User: The target is a putative transposase from Cyclobacteriaceae.

Target sequence: MTDIFEPEGIYHIYNRAVGDEKLFKSDDNYFYFLEKFNNYLGNKVATLAYSLIPNHYHFLVKVNSGISDEQLVKAFSDFQNSYSKSYNKVFSRNGSLFQRKFKRKKIKSEEYLTRIIIYIHQNPVKHQLTKSPFEWRFSSFQAYLSDRSSKVSRELALEWFGGMEGFRIAHQENVEKYLPEDLLME

Starting minibinder: MSEFEKLREKLQDFAVLYMNGFEYTKEEIEEIERLIDELEEMIKNDDFFDEDDDFLLYVIAVLREKINQ

Predicted complex (target, then binder):
Amino acid sequence: MTDIFEPEGIYHIYNRAVGDEKLFKSDDNYFYFLEKFNNYLGNKVATLAYSLIPNHYHFLVKVNSGISDEQLVKAFSDFQNSYSKSYNKVFSRNGSLFQRKFKRKKIKSEEYLTRIIIYIHQNPVKHQLTKSPFEWRFSSFQAYLSDRSSKVSRELALEWFGGMEGFRIAHQENVEKYLPEDLLME
Amino acid sequence: MSEFEKLREKLQDFAVLYMNGFEYTKEEIEEIERLIDELEEMIKNDDFFDEDDDFLLYVIAVLREKINQ
């Protein structure tokens, strides 16, 4: 059963390409996808973490005050449909790109929140796309490592890790075995 | 790797910074301008550039708008 979006709730969101398709065929696709996400979702959620790999995506988001489940479900559908339309045009393709229903799971404890963030950032390593989260450019990992001002909602999450050093240490551990299976969503 | 692809990768690194909400330094703005100018010149001079490759042109357009704000 798919969880209902509630204002102020925090959700792990996942979808993938149909069959053997890729969501991203070039590095420019990743940028276009995230820009579309921001256009449709940027005023409805705060993004805590994300990871994009060739055939699927993960987002961890906090729902803004006043945003209903219906509004957010529609915004996600519109985002995916908009990306699919452009993708199909550019690659001379027809038909659905994403699996029919995106998955979403509410995260109810701060302990799971830090583990889900690590899991999301380690996902490219799990899928053998890179040897280290440092080397994958299409995740929020680099936003967390930077001293620069950022609009990614990382300040709250860094407190959960006990600061930047705690963040770095925590990302050295494989956390998958410490998470309920229904939160992994792959 | 070709010079075109090297420049494209550098521009994509700046696009990732933008996606993560970082503000550019003055030095970064100047480098983005140089990268865009070089890439557009190479595209203009490449009779085989696929006009349906809209994603690179989209990246260029978004970053140019950002650095001019």
């Amino acid at each position: 059963m798919t969880d209902i979006f509630e204002p102020e709730g925090i959700y792990h969101i996942y979808n993938r390409a149909v069959g053997d398709e890729k969501l991203f065929k070039s590095d420019d696709n990743y940028f276009y996808f995230l820009e579309k996400f921001n256009n449709y979702l940027g005023n409805k959620v705060a993004t805590l973490a994300y990871s994009l790999i060739p055939n699927h995506y993960h987002f961890l988001v906090k729902v803004n005050s006043g945003i209903s489940d219906e509004q957010l479900v529609k915004a996600f559908s519109d985002f995916q449909n908009s990306y699919s339309k452009s993708y199909n045009k550019v690659f001379s393709r027809n038909g659905s790109l994403f699996q029919r229903k995106f998955k979403r799971k509410k995260i109810k404890s701060e302990e799971y929140l830090t583990r889900i963030i690590i899991y999301i950032h380690q996902n490219p390593v799990k899928h053998q796309l890179t040897k280290s989260p440092f080397e994958w450019r299409f995740s929020s990992f680099q936003a967390y490592l930077s001293d620069r001002s950022s609009k990614v909602s990382r300040e709250l999450a860094l407190e959960w890790f006990g600061g930047m050093e705690g963040f770095r240490i925590a990302h050295q551990e494989n956390v998958e075995k410490y998470l309920p299976e229904d939160l992994l969503m792959e | 790797m070709s010079e075109f692809e090297k420049l494209r990768e550098k521009l994509q690194d700046f696009a990732v910074l933008y996606m993560n909400g970082f503000e550019y330094t003055k030095e970064e703005i100047e480098e983005i301008e140089r990268l865009i100018d070089e890439l557009e010149e190479m595209i203009k001079n490449d009779d085989f550039f696929d006009e349906d490759d809209d994603f690179l042109l989209y990246v260029i357009a978004v970053l140019r708008e950002k650095i001019n704000q």

Expert: All structures and binding effects here are computed predictions, not measurements.

User: Would the binder replacements Phe55→His and Tyr58→Phe make it bind any differently?

Expert: Yes, more weakly, by prediction. In helix 3, Phe55 rests against target Asn29, Tyr32, Val90 and Phe91, and Tyr58 against target Tyr32 and Glu35. The variant cannot be placed reliably, and neither replacement can be blamed alone.

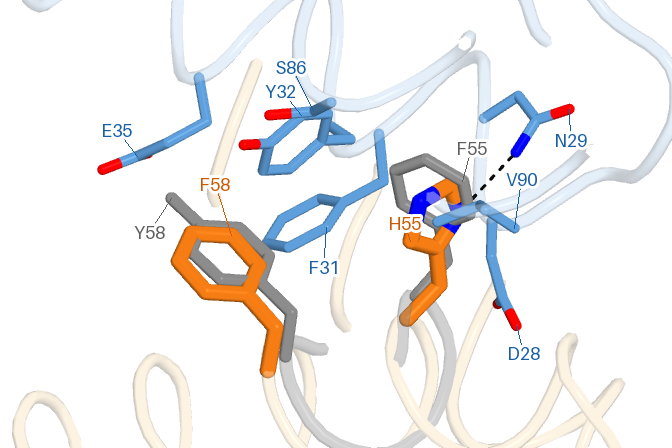
Phe55→His and Tyr58→Phe near target Tyr32, Glu35 and Val90, with old side chains gray, new ones orange and target residues blue. In every panel, a dashed line is a polar contact in that particular model; the discussion ignores those that don't recur across predictions.

User: Gain, loss or no change from Leu56→His?

Expert: A predicted loss. Leu56, in helix 3, only grazes target Asp28. The variant's placement is uncertain, so contacts do not explain the result.

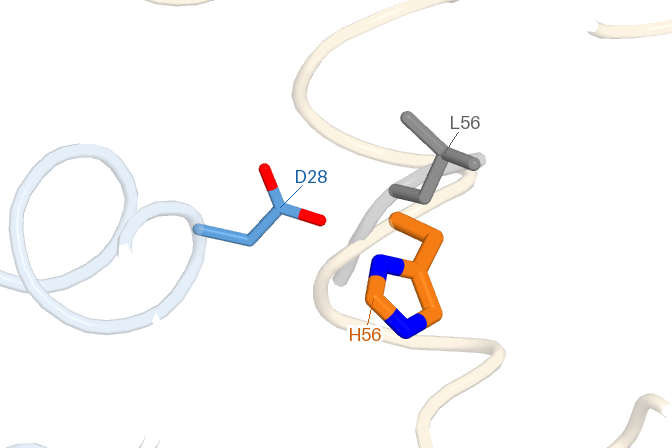
Leu56→His beside target Asp28.

User: Explain what Gln12→Asn, Tyr24→Val and Glu28→His do to binding.

Expert: They impair predicted binding. Gln12, in helix 1, hydrogen-bonds to target Asp28. The binder's loop residue Tyr24 brushes target Arg148, with which Glu28 in helix 2 forms a salt bridge. No dependable pose emerges, but shortening the amide and removing the charge could each cost a link.

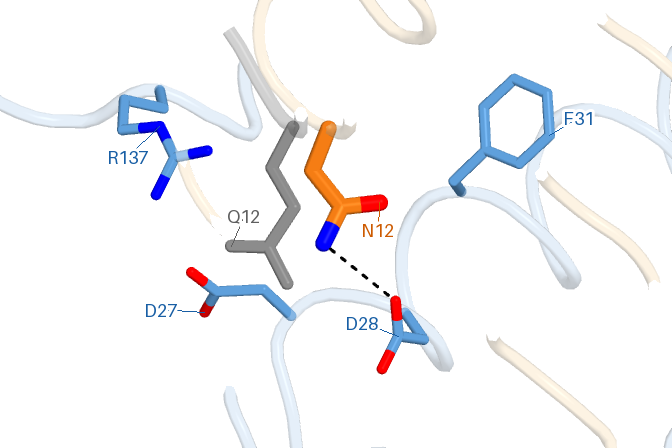
Gln12→Asn near target Asp27 and Asp28.

User: Does the variant with Lys10→Glu, Phe22→Leu and Glu23→Pro bind more tightly?

Expert: No; modelled binding is weaker. Binder Lys10 has no steady contact. In the loop, Phe22 lies across target Ala143, Ser146 and Arg148 through Ser150, while Glu23 makes a backbone hydrogen bond to target Arg148. Leucine may cover less of that surface, though the new arrangement is unresolved.

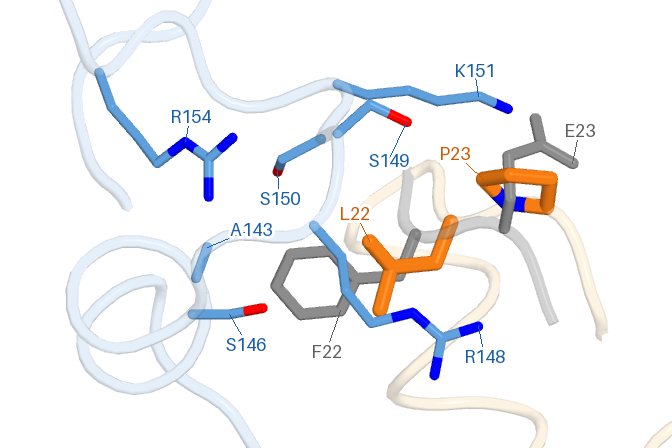
Phe22→Leu and Glu23→Pro near target Ala143, Arg148 and Ser150.

User: What consequence does Gln12→Met have?

Expert: Predicted binding becomes much stronger. Methionine gives up the hydrogen bond to target Asp28 but nestles against target Asp27, Asp28, Arg137 and Phe138, suggesting that a flexible nonpolar chain suits this spot. Target Arg137 also gains packing from binder Val16 and a salt bridge from binder Glu9, although that glutamate nears the like-charged target Asp27. This design becomes the template for the next step.

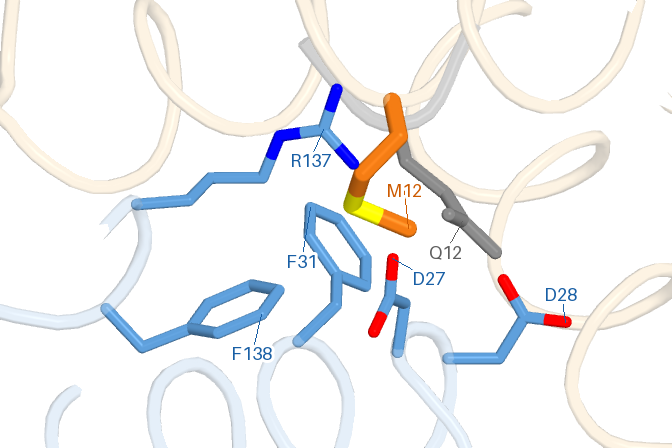
Gln12→Met among target Asp27, Asp28, Arg137 and Phe138.

User: Do Asp52→Val and Phe55→His improve binding, or are they a liability?

Expert: They greatly improve computed binding, and both enter the template. Loop position 52 loses its faint contact with target Val90. His55 gives up target Phe91 but stays against Tyr32 and Val90 and adds hydrogen bonds to target Asn29 and Ser86. Binder Asp53, Asp54 and Leu56 engage target Val90, Lys89 and Asp28, respectively. A polar ring plausibly suits this partly polar site, but this step does not separate the replacements.

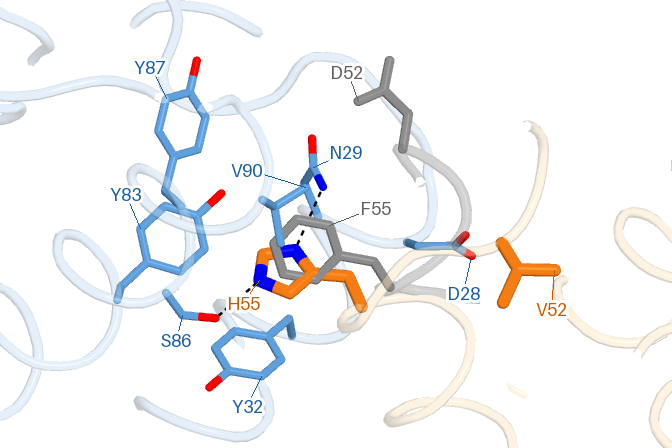
Phe55→His and Asp52→Val with target Asn29, Ser86 and Val90.

User: Would Glu23→Pro leave the binder binding any differently from the template?

Expert: Yes, far more weakly in the prediction. Proline keeps the backbone hydrogen bond to target Arg148 and adds contact with target Ser149, while binder Tyr18 loses its packing against target Glu35. These small changes hardly explain the drop; proline may strain the loop.

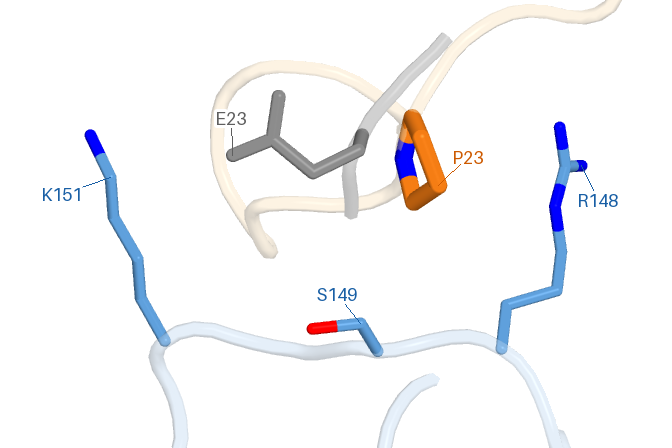
Glu23→Pro beside target Arg148 and Ser149.

User: Gain, loss or no change from Tyr18→Ala, Met19→Ser and Asn20→Asp?

Expert: A large predicted loss. In helix 1, position 18 loses target Glu35, position 19 loses target Leu34, and position 20 loses its hydrogen bonds to target Tyr50 and Ser150. Binder Ser19 and Gly21 make new hydrogen bonds, but the salt bridges from binder Arg8 to target Asp28 and from Glu9 to target Arg137 disappear. The new bonds apparently cannot compensate.

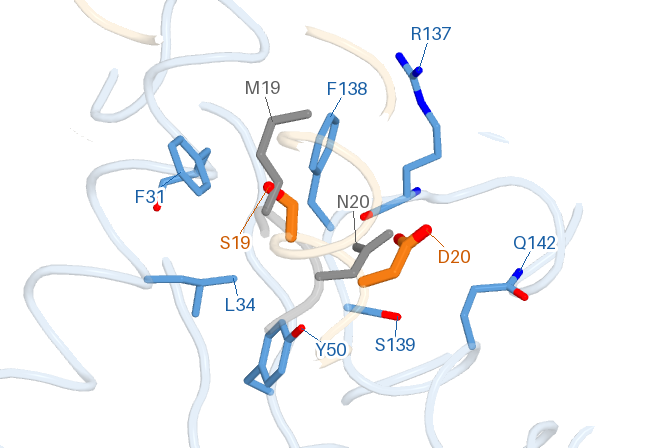
Asn20→Asp and Met19→Ser near target Phe31, Tyr50 and Arg137, with the old binder laid onto the new pose.

User: Explain what Asn20→Ser does on its own.

Expert: It severely impairs modelled binding. Serine bonds to the backbone of target Arg137 instead of to Tyr50 and Ser150. The binder shifts, and its Arg8 and Glu9 salt bridges break. Asparagine's longer reach probably helps hold helix 1 in register.

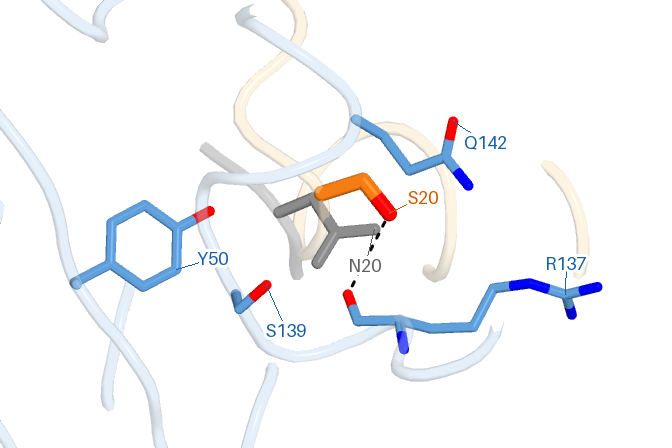
Asn20→Ser near target Tyr50 and Arg137, with the old binder laid onto the new pose.

User: With Tyr18→Leu, Asn20→Gln and Glu28→His, is binding tighter than the template's?

Expert: No; it is predicted to be much weaker. The original residues make polar links to target Glu35, Tyr50, Ser150 and Arg148. All are at risk, but without a trustworthy pose the cause stays open.

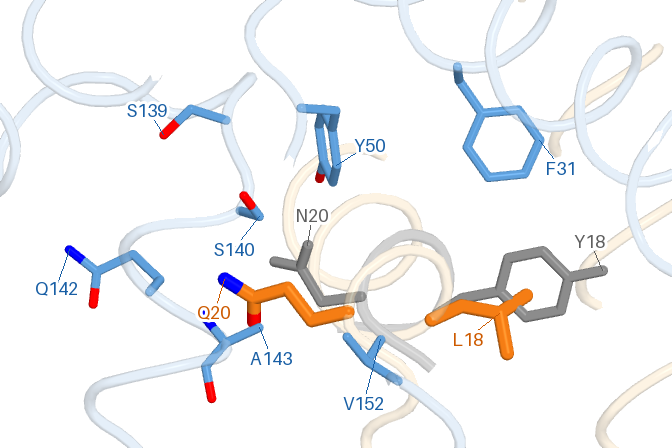
Asn20→Gln and Tyr18→Leu near target Phe31 and Tyr50, laid onto the template's pose.

User: What consequence does Glu28→Asp have?

Expert: Expected binding becomes much weaker, and the binder's position is uncertain. Aspartate keeps the charge but is one carbon shorter, so the salt bridge to target Arg148 may depend on glutamate's reach.

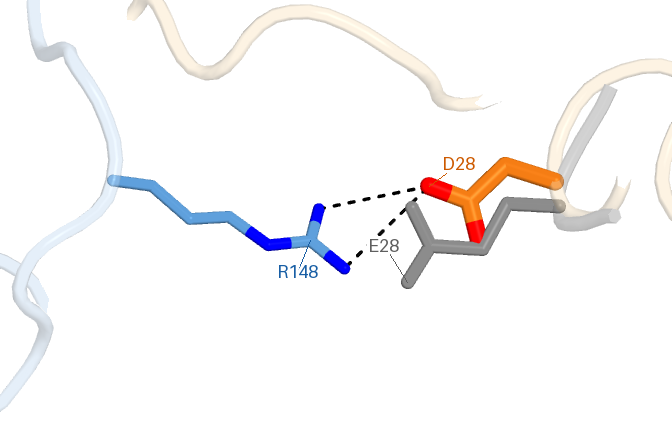
Binder Glu28→Asp with target Arg148.

User: Does His55→Leu improve binding, or is it a liability?

Expert: It is a major predicted liability. Leucine still meets target Tyr32 and Val90 but cannot hydrogen-bond to target Asn29 and Ser86. Neighbouring contacts from binder Asp53, Asp54 and Leu56 also go, suggesting that histidine helps seat this stretch.

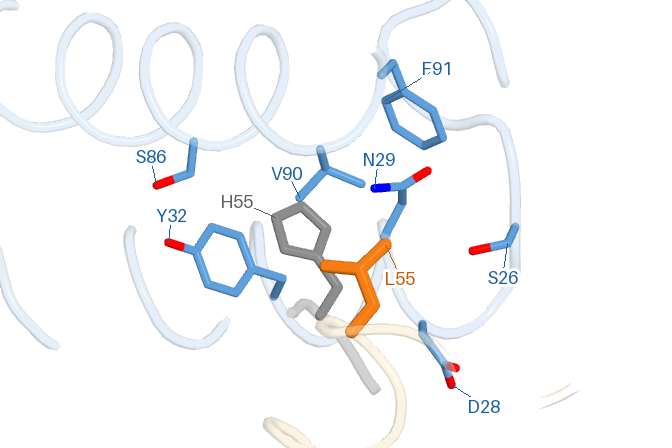
His55→Leu among target Asn29, Tyr32, Ser86 and Val90.

User: Would Glu28→Gln, His55→Phe and Leu63→Val change binding?

Expert: Yes, the variant is computed to bind far more weakly. It removes the charge facing target Arg148 and histidine's hydrogen-bonding groups, and shortens a helix 3 side chain touching target Phe31. Any of these could matter, and no reliable structure settles it.

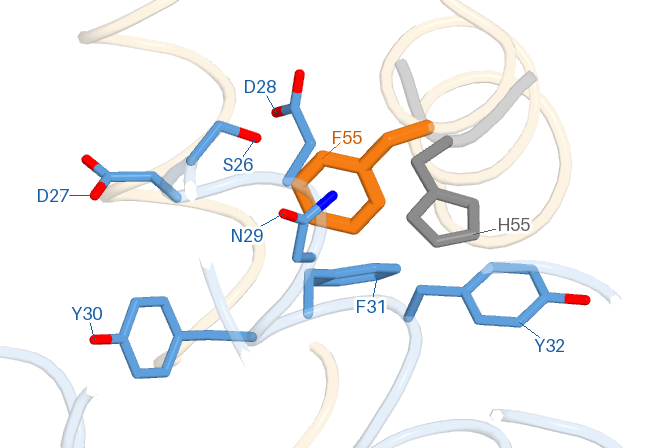
His55→Phe near target Asp28, Asn29 and Tyr32, laid onto the template's pose.

User: Gain, loss or no change from Tyr18→His, Leu56→Ala and Tyr58→Phe?

Expert: A predicted gain, and all three join the template. His18 keeps contact with target Phe31 and the hydrogen bond to target Glu35. Ala56 draws back from target Asp28, while Phe58 still lies against target Phe31, Tyr32 and Glu35. The contacts reveal no clear cause. His55 and Phe58 fare worse together in the first step, so their surroundings seem to matter.

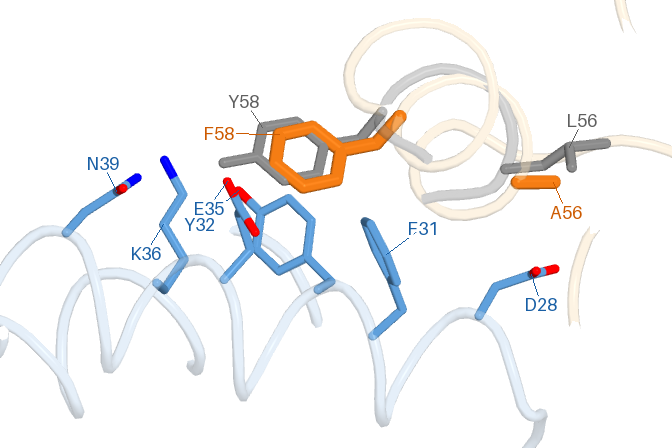
Tyr58→Phe and Leu56→Ala near target Asp28, Tyr32 and Glu35.

User: Explain what Ala56→Phe and Val62→Met do.

Expert: They sharply impair predicted binding. In helix 3, Phe56 presses against target Asp28, and Met62 keeps valine's contacts with target Phe31 and Glu35. Binder Asn20 even gains a backbone hydrogen bond with target Lys151. The contacts leave the loss unexplained, though the added bulk may fit poorly.

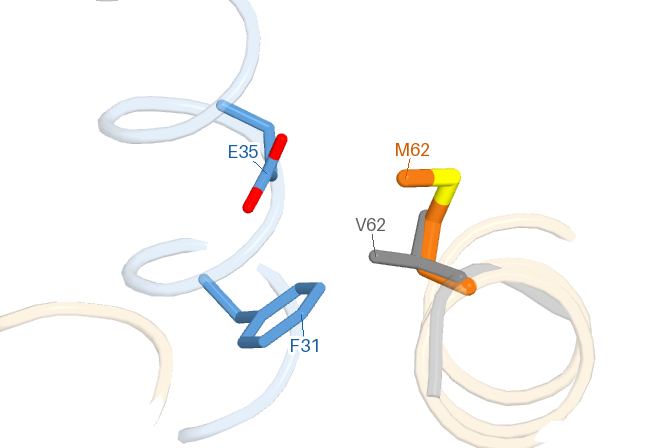
Val62→Met beside target Phe31 and Glu35.

User: Does the Val62→Thr variant bind more tightly than the template?

Expert: No, modelled binding is essentially unchanged, so valine stays. Threonine keeps target Phe31 but loses Glu35, while binder Met19 picks up target Tyr30. Its similar size and branching probably make it tolerable.

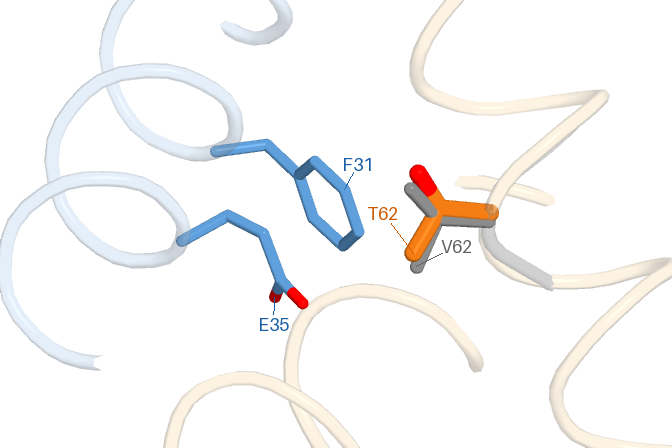
Val62→Thr beside target Phe31 and Glu35.

User: What consequence do Glu9→Lys, His55→Met and Val59→Ser have?

Expert: Predicted binding becomes weaker. Lys9 sheds both the like-charge approach to target Asp27 and the salt bridge to target Arg137. Met55 reaches target Tyr83 and Tyr87 but lacks histidine's hydrogen bonds. In helix 3, Ser59 keeps target Phe31 and swaps packing against target Asp28 for a hydrogen bond. The lost polar links may outweigh these additions.

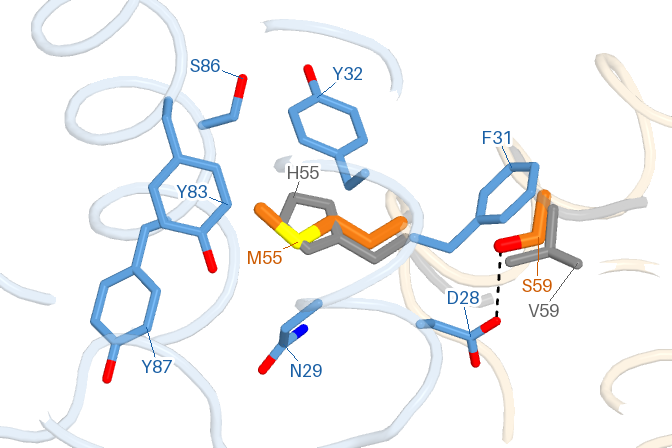
His55→Met and Val59→Ser near target Asp28, Phe31, Tyr83 and Tyr87.

User: Does His55→Val improve binding, or is it a liability?

Expert: It is a serious liability in the prediction. Valine keeps target Asp28, Tyr32 and Val90, but the hydrogen bonds to target Asn29 and Ser86 vanish, and binder Asp53 leaves target Val90. As with leucine, packing alone seems insufficient.

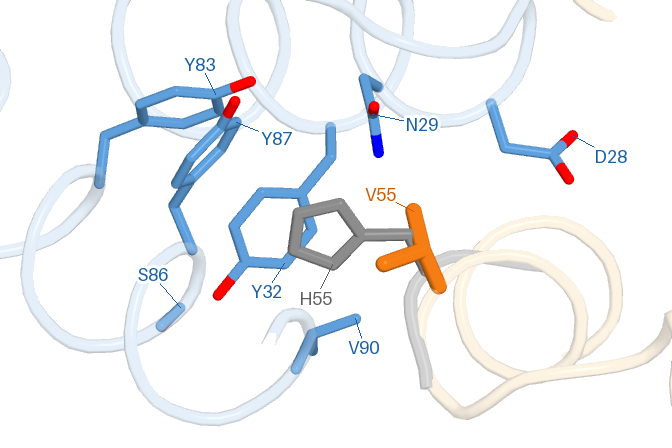
His55→Val among target Asn29, Tyr32, Ser86 and Val90.

User: Which design is best overall?

Expert: The template carrying Gln12→Met, Tyr18→His, Asp52→Val, Phe55→His, Leu56→Ala and Tyr58→Phe. It is predicted to bind far better than the start, with a confidently modelled interface.

Final sequence: MSEFEKLREKLMDFAVLHMNGFEYTKEEIEEIERLIDELEEMIKNDDFFDEVDDHALFVIAVLREKINQ

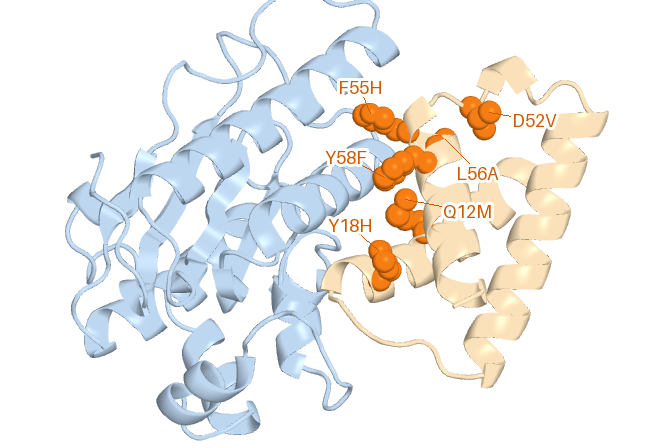
The final complex, with the target pale blue, the binder pale orange and changed side chains as orange spheres.

User: What does this target want from a binder?

Expert: The predictions favor flexible, nonpolar methionine at binder position 12, beside target Asp27, Asp28 and Arg137. They also favor precisely sized polar partners: Asn20 for target Tyr50 and Ser150, Glu28 for target Arg148, and His55 for target Asn29 and Ser86.

Binder His18, Met19, Phe58, Val59, Val62 and Leu63 surround target Phe31, and binder Phe22 covers the target loop around Arg148, although most of these are not tested singly. Position 62 tolerates threonine.

The predictions argue against shortening binder positions 20 or 28, proline at 23, aliphatic side chains at 55, and enlarging 56 and 62 together.